# Designing a minibinder for a DUF4376 domain-containing protein

The target is a DUF4376 domain-containing protein from the Terrabacteria group.

Target sequence: MDINSIKGLVPVERKLLTSGFASLDMIEKNQLVSQIAKKEGKMYYEITEDYILEYHKNLKIDVLSQMCNEAIINGFTASNGHTYRTNRDDQINMMGKKIELMEDASITTVAWKTEDVGYIDHTREEWLQVYKESFEHKETNLLKYNTLKQQVRDAQTHEEVLAVSWE

Starting binder sequence: MTIEELKEKLREMAKEMKEKGASDKAWREFRKTLAELAEKSKEEGLEGMSPEEFEEFEEELFK

Predicted complex (target, then binder):
């Protein structure tokens, strides 16, 4: 997922996030400040340079949050070599199956859809490993987001904010 | 400087940035001068610029 696919951004915000504050011409810089002022109920001249930097940080954090969510929901490749869907419904269904397995030891085989070859039978143990890895996939992405968010918060320049990337 | 003198200075700064690019230094000086205009306007009370006049002036600068 790239910044161009992130929703809720006006053109100047998108350029700020892709190319940096220094890349904005006079008109674009003033459009950004005017939009900030409007959102805050302030006059243009009341928006300080520190406030513009904080706005850039907040936009970046929101973009990173959306990228984290997309990484979580767009699936993963498990150690068995198969690819699995992990959208919200998939996560709910996986939890339901795990609960069923915990409650019924007689279940030894789980049919589950892979994205690479379709439905296949998994042993109970193989499927529980896939489930464990699906949860680790989510946790890894959340920890990555938290690390990047802190890097954005620690940034002192627009260029440092720009340099923080999901990839 | 008077309100009108500050306005003319800002017009020149905006023109220069449009022609030569908005370096960080030029951008900061422009915003500092705009803050000076706002302070001068507050000092002059009723004879200063209204919020609407500021908005119209800002739009003029950004054309």
């Amino acid at each position: 997922m790239d910044i161009n696919s992130i929703k809720g951004l006006v053109p100047v915000e998108r350029k700020l996030l892709t190319s940096g504050f220094a890349s904005l011409d006079m008109i674009e810089k003033n459009q950004l400040v005017s939009q900030i002022a409007k959102k805050e109920g302030k006059m243009y001249y009341e928006i300080t340079e520190d406030y513009i930097l904080e706005y850039h940080k907040n936009l970046k954090i929101d973009v990173l949050s959306q990228m984290c969510n997309e990484a979580i929901i767009n699936g993963f490749t498990a150690s068995n070599g198969h690819t699995y869907r992990t959208n919200r419904d998939d996560q709910i269904n996986m939890m339901g199956k795990k609960i069923e397995l915990m409650e019924d030891a007689s279940i030894t085989t789980v049919a589950w859809k892979t994205e690479d070859v379709g439905y296949i039978d998994h042993t109970r143990e193989e499927w529980l490993q896939v489930y464990k890895e699906s949860f680790e996939h989510k946790e890894t992405n959340l920890l990555k987001y938290n690390t990047l968010k802190q890097q954005v918060r620690d940034a002192q320049t627009h260029e440092e904010v720009l340099a923080v990337s999901w990839e | 400087m008077t309100i009108e003198e500050l306005k003319e200075k800002l017009r020149e700064m905006a023109k220069e940035m449009k022609e030569k690019g908005a370096s960080d230094k030029a951008w900061r000086e422009f915003r500092k001068t705009l803050a000076e205009l706002a302070e001068k306007s507050k000092e002059e009370g009723l004879e200063g610029m209204s919020p609407e006049e500021f908005e119209e002036f800002e739009e003029e600068l950004f054309k």

All structures and binding effects described here come from computation, not from measurement.

## Along the binder's helices

What does F62H, near the end of the binder's helix 3, do to the starting design?

Prediction: Affinity decreases. Neither design has a reliable pose, so contacts cannot explain why the smaller, more polar histidine fares worse. The starting design remains the template, the running best on which each variant is built.

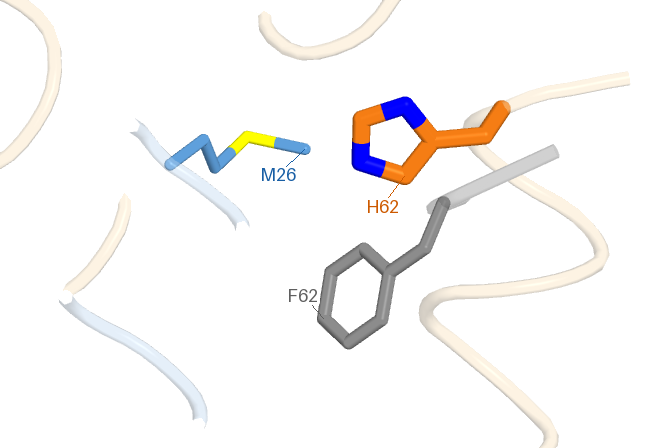
F62H near target M26, with the old binder overlaid on the new pose, the old side chain gray, the new one orange and target residues blue. In every panel, a dashed line is a polar contact in that particular model; some don't hold up in repeat predictions, and the text doesn't count them.

What happens with K18D+R31E, in helices 1 and 2?

Prediction: The pair is deleterious and is dropped. Both replacements turn a positive charge negative, but the binder's placement is still uncertain, and their effects cannot be separated.

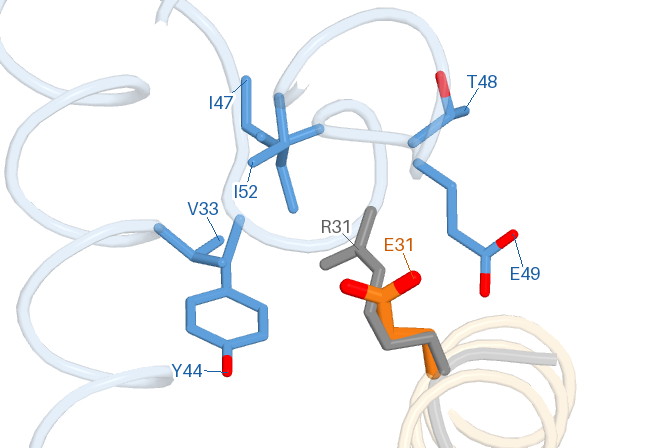
R31E with target V33, Y44 and E49.

How does F62M compare with the template?

Prediction: It is neutral, and F62 stays. The pose remains unresolved, though methionine's advantage over histidine suggests that this position prefers a nonpolar side chain.

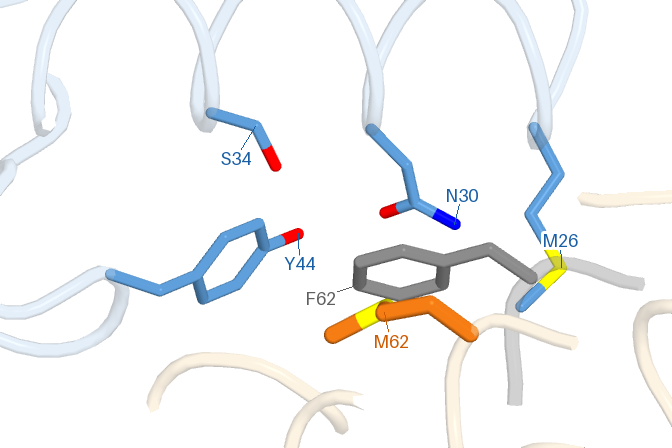
F62M with target M26, N30 and Y44.

What about E58I, also in helix 3?

Prediction: Affinity increases. A credible pose now emerges, with I58 resting against target Y44. Isoleucine probably gives that aromatic ring a hydrophobic partner where a charged glutamate would be costly to bury. E58I enters the template.

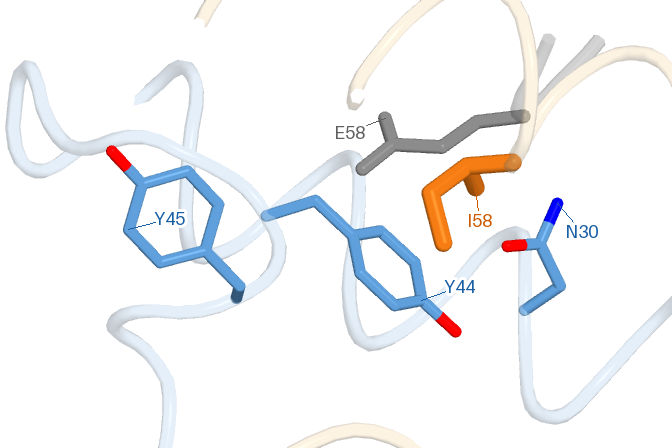
E58I with target N30, Y44 and Y45.

## Around target Y44 and Y45

What follows from R31M in helix 2?

Prediction: This replacement is beneficial and is kept. R31 lay against target V33 and E49, forming a salt bridge with E49 and a hydrogen bond to the target's I47 backbone. M31 gives these up and meets target Y44.

Elsewhere, binder D24 gains contact with target F21 and A22 and a salt bridge to target K29. Binder W27 loses its hydrogen bond to target E49, and binder E55 leaves target M43. Nonpolar packing at Y44, together with D24's new interactions, apparently outweighs the losses.

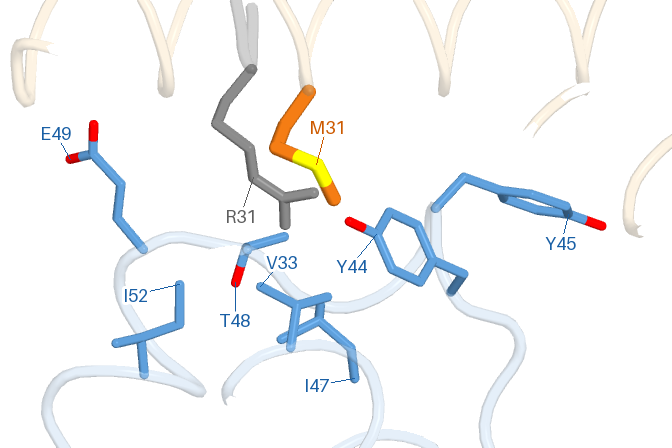
R31M with target V33, Y44, I47 and E49.

How does the binder respond to L34I+F54R, in helices 2 and 3?

Prediction: Affinity decreases sharply, and the variant is discarded. I34 still touches target Y44 and Y45, as leucine did, and binder E55 regains target M43. However, R54 only grazes Y45, which F54 covered well. Trading an aromatic ring for a charge may be the problem, though isoleucine's branching could also disturb the helix.

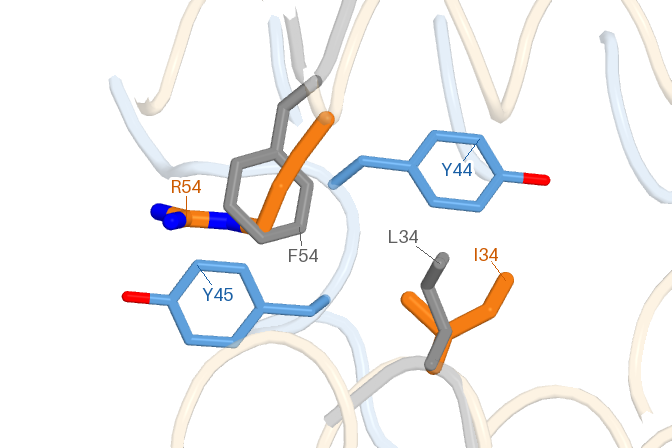
L34I+F54R with target Y44 and Y45.

What is the effect of K18R+A35R, in helices 1 and 2?

Prediction: The combination is beneficial. R18 keeps the lysine's contact with target M26, while R35 lies against target Y45, which alanine scarcely reached. Arginine's long chain and flat charged tip suit an aromatic surface, but neither replacement is tested alone. Both join the template.

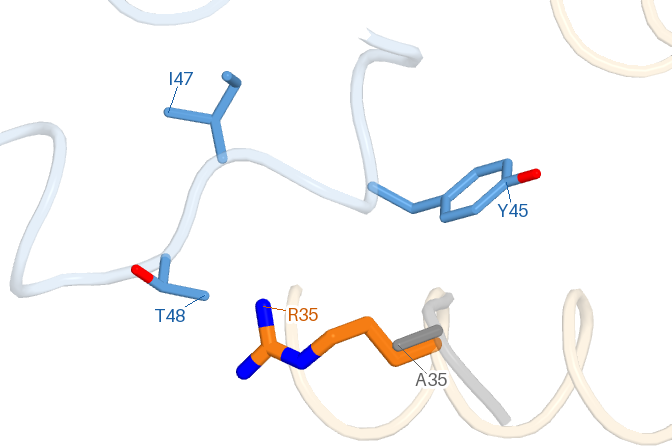
A35R with target Y45, I47 and T48.

## Around target M26, K29 and E49

Where does A22P+E55F, in the loop after helix 1 and in helix 3, leave the design?

Prediction: Affinity decreases, so the template stands. Binder A22 touched target M26 and made a backbone hydrogen bond to target K29. Proline touches target D25, M26 and K29 but loses that bond, and position 55 has no lasting target contact before or after.

The salt bridge from binder D24 to target K29 also disappears, as do the contacts of binder W27 with target V33 and binder P51 with target M43. A rigid proline may distort the loop, although E55F could share the cost.

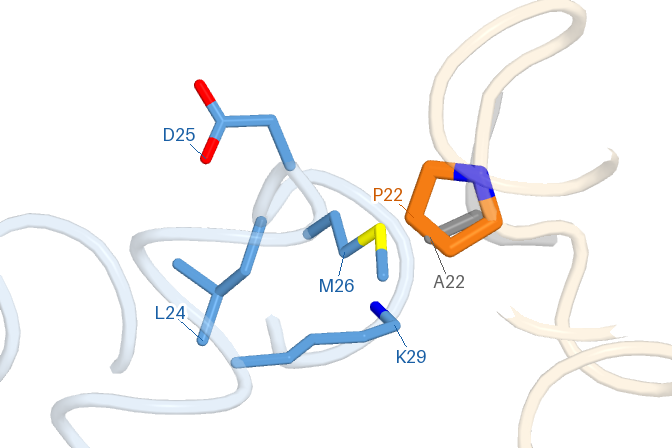
A22P with target D25, M26 and K29.

What comes of A14I+R28A, in helices 1 and 2?

Prediction: Affinity increases, and both replacements are carried forward. I14 fits against target M26, which alanine only brushed. A28 stays in contact with target E49 but lacks the arginine's salt bridge. Fuller hydrophobic packing at M26 is a plausible reason, though the shorter side chain at 28 may also help.

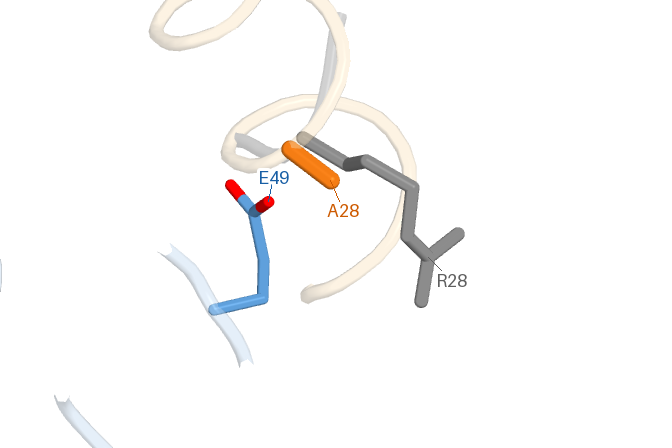
R28A with target E49.

How does A22I+D24E, in the loop and at the start of helix 2, fare?

Prediction: It is strongly deleterious and is rejected. In the template, binder A22 meets target M26 and K29. Binder D24 touches target F21 and A22 and pairs with K29, despite the like charge of target E159 nearby. The variant has no dependable pose. Both side chains grow, perhaps beyond what this corner can hold.

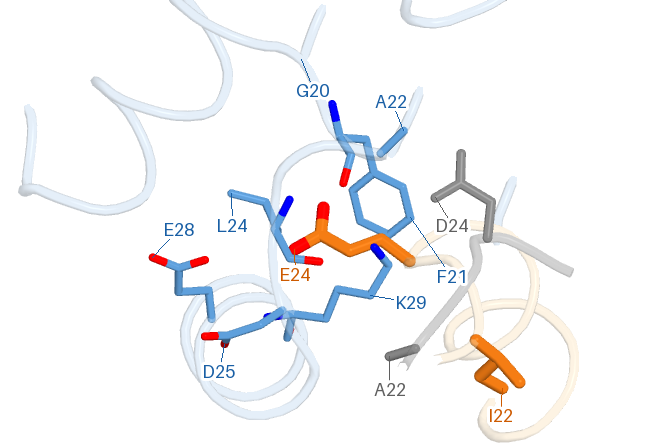
A22I+D24E overlaid on the earlier design's pose, with target F21, A22 and K29.

## The rim and the binder's core

What changes with P51D+K63Q, at the start of helix 3 and the end of the chain?

Prediction: Affinity is essentially unchanged, and neither replacement is adopted. D51 makes fuller contact with target M43 than proline's glancing touch, to no evident gain. Neither K63 nor Q63 engages the target consistently.

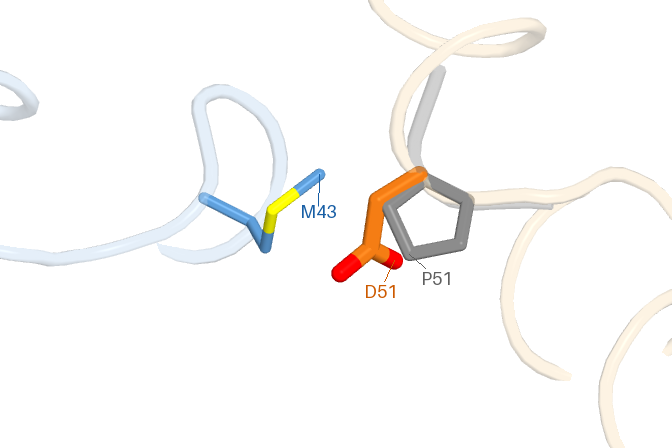
P51D with target M43.

What does L6Y do in helix 1?

Prediction: Affinity decreases steeply, so L6 stays. The leucine has no persistent target contact, yet with tyrosine the pose becomes uncertain. A bulky ring may upset the packing among the binder's own helices.

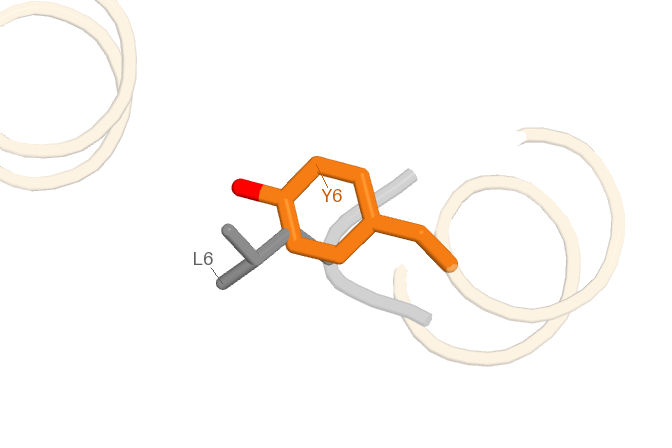
L6Y overlaid on the earlier design's pose, with no target residue close enough to draw.

How does A22S+P51D compare?

Prediction: The pair is neutral and is not kept. Binder S22 preserves the contact with target M26 and the backbone hydrogen bond to target K29, and adds a hydrogen bond to M26's backbone. D51 again meets target M43. Serine is small enough to fit, it seems, but its extra bond may only replace one to water.

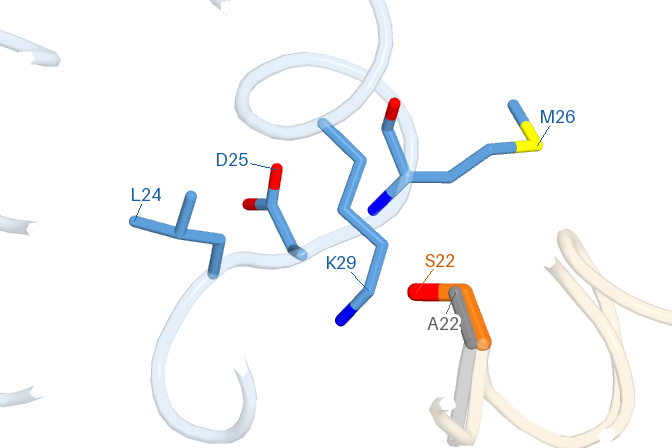
A22S with target D25, M26 and K29.

What is the outcome of F30Q in helix 2?

Prediction: This replacement is highly deleterious, and F30 remains. Phenylalanine only skims target Y44, and glutamine only skims target N30. Such faint contacts do not explain the result, so the ring may matter mainly to the binder's hydrophobic core.

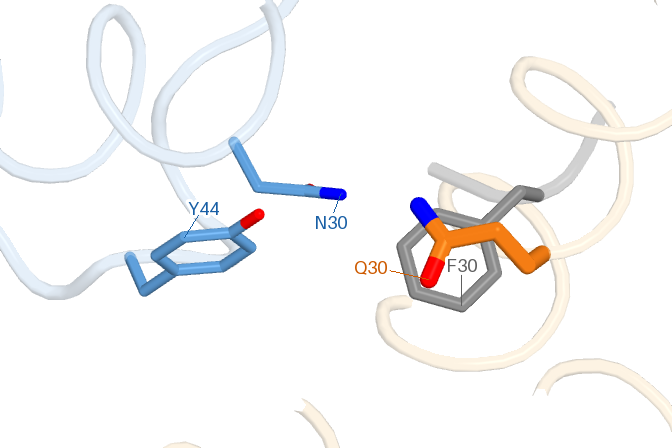
F30Q with target N30 and Y44.

What does P51D do by itself?

Prediction: It is neutral, leaving the template as it is. The closer contact with target M43 returns, but a charged aspartate probably has little to gain from methionine's nonpolar side chain.

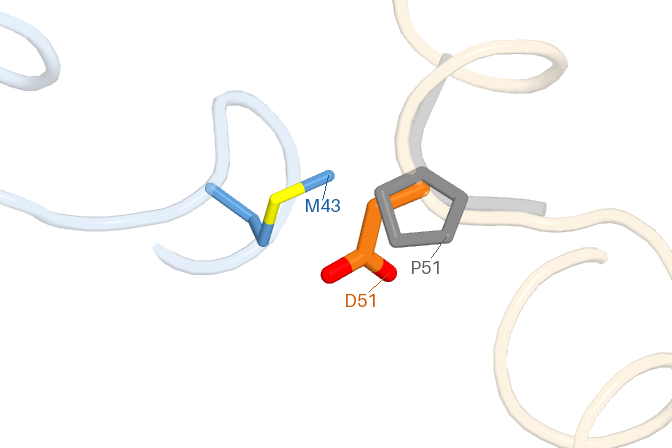
P51D with target M43.

And what if helix 1 changes too, in L10A+P51D?

Prediction: Affinity decreases greatly, and the variant is set aside. The binder can no longer be placed reliably. Since P51D alone is predicted to be neutral, L10A is the likely cause. L10 has no regular target contact, so shortening it may leave a cavity within the binder.

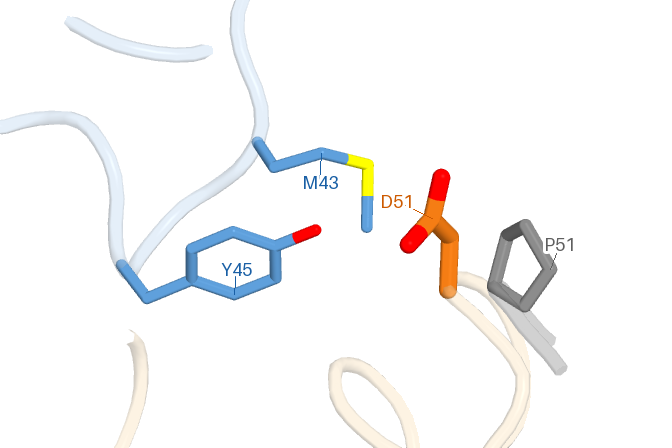
P51D overlaid on the earlier design's pose, with target M43 and Y45.

How does P51D+F54M, both in helix 3, turn out?

Prediction: Affinity stays about level, and the template is retained. M54 covers target Y45 as phenylalanine did, D51 meets target M43, and binder R35 gains a hydrogen bond to Y45's backbone. Position 54 appears to accept a large nonpolar side chain without needing a ring.

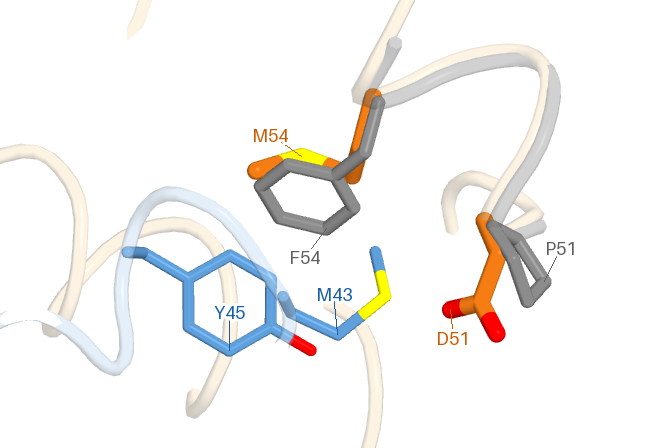
P51D+F54M with target M43 and Y45.

## The whole interface

The best design carries A14I+K18R+R28A+R31M+A35R+E58I. Its predicted affinity is far higher than that of the starting design, and its interface is modelled with confidence.

Final binder sequence: MTIEELKEKLREMIKEMREKGASDKAWAEFMKTLRELAEKSKEEGLEGMSPEEFEEFIEELFK

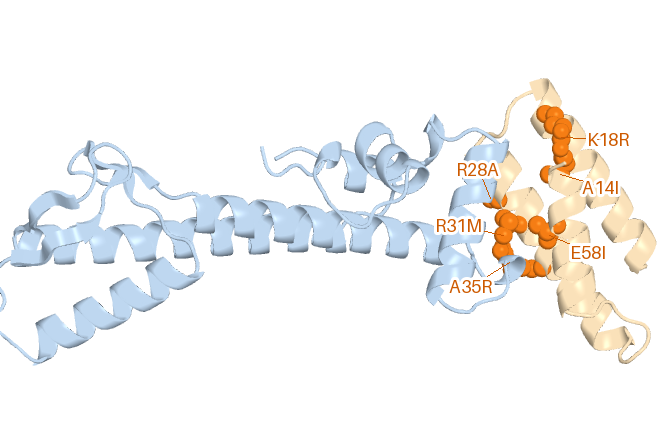
The final complex, with the target pale blue, the binder pale orange and side chains that differ from the start as orange spheres.

The predictions favor nonpolar cover over target Y44 and Y45. Binder M31 and I58 meet Y44, and each is predicted to be beneficial alone in place of a charged residue. Binder L34 spans both rings, while A38 and F54 lie against Y45, with methionine also acceptable at 54. Binder R35 adds its long side chain to Y45 and, in this design, forms a salt bridge with target E49, beside the small binder A28.

Target M26 is the other hydrophobic anchor, surrounded by binder I14, M17, R18, A22 and F62. Between the two patches, binder W27 lays its broad ring against target F21, K29, N30 and V33. At target K29, the predictions favor a small residue at binder position 22, alanine or serine, that preserves the backbone hydrogen bond, and aspartate at 24 for the salt bridge.

They disfavor charge at binder positions 31 and 58, and histidine at 62. Arginine at 54, proline or isoleucine at 22 and glutamate at 24 are also suspect, though each appears only in a pair. Extra contact with target M43 brings no predicted gain. Binder L6, L10 and F30 are best kept, since they hardly meet the target yet seem to support the fold that presents the whole interface.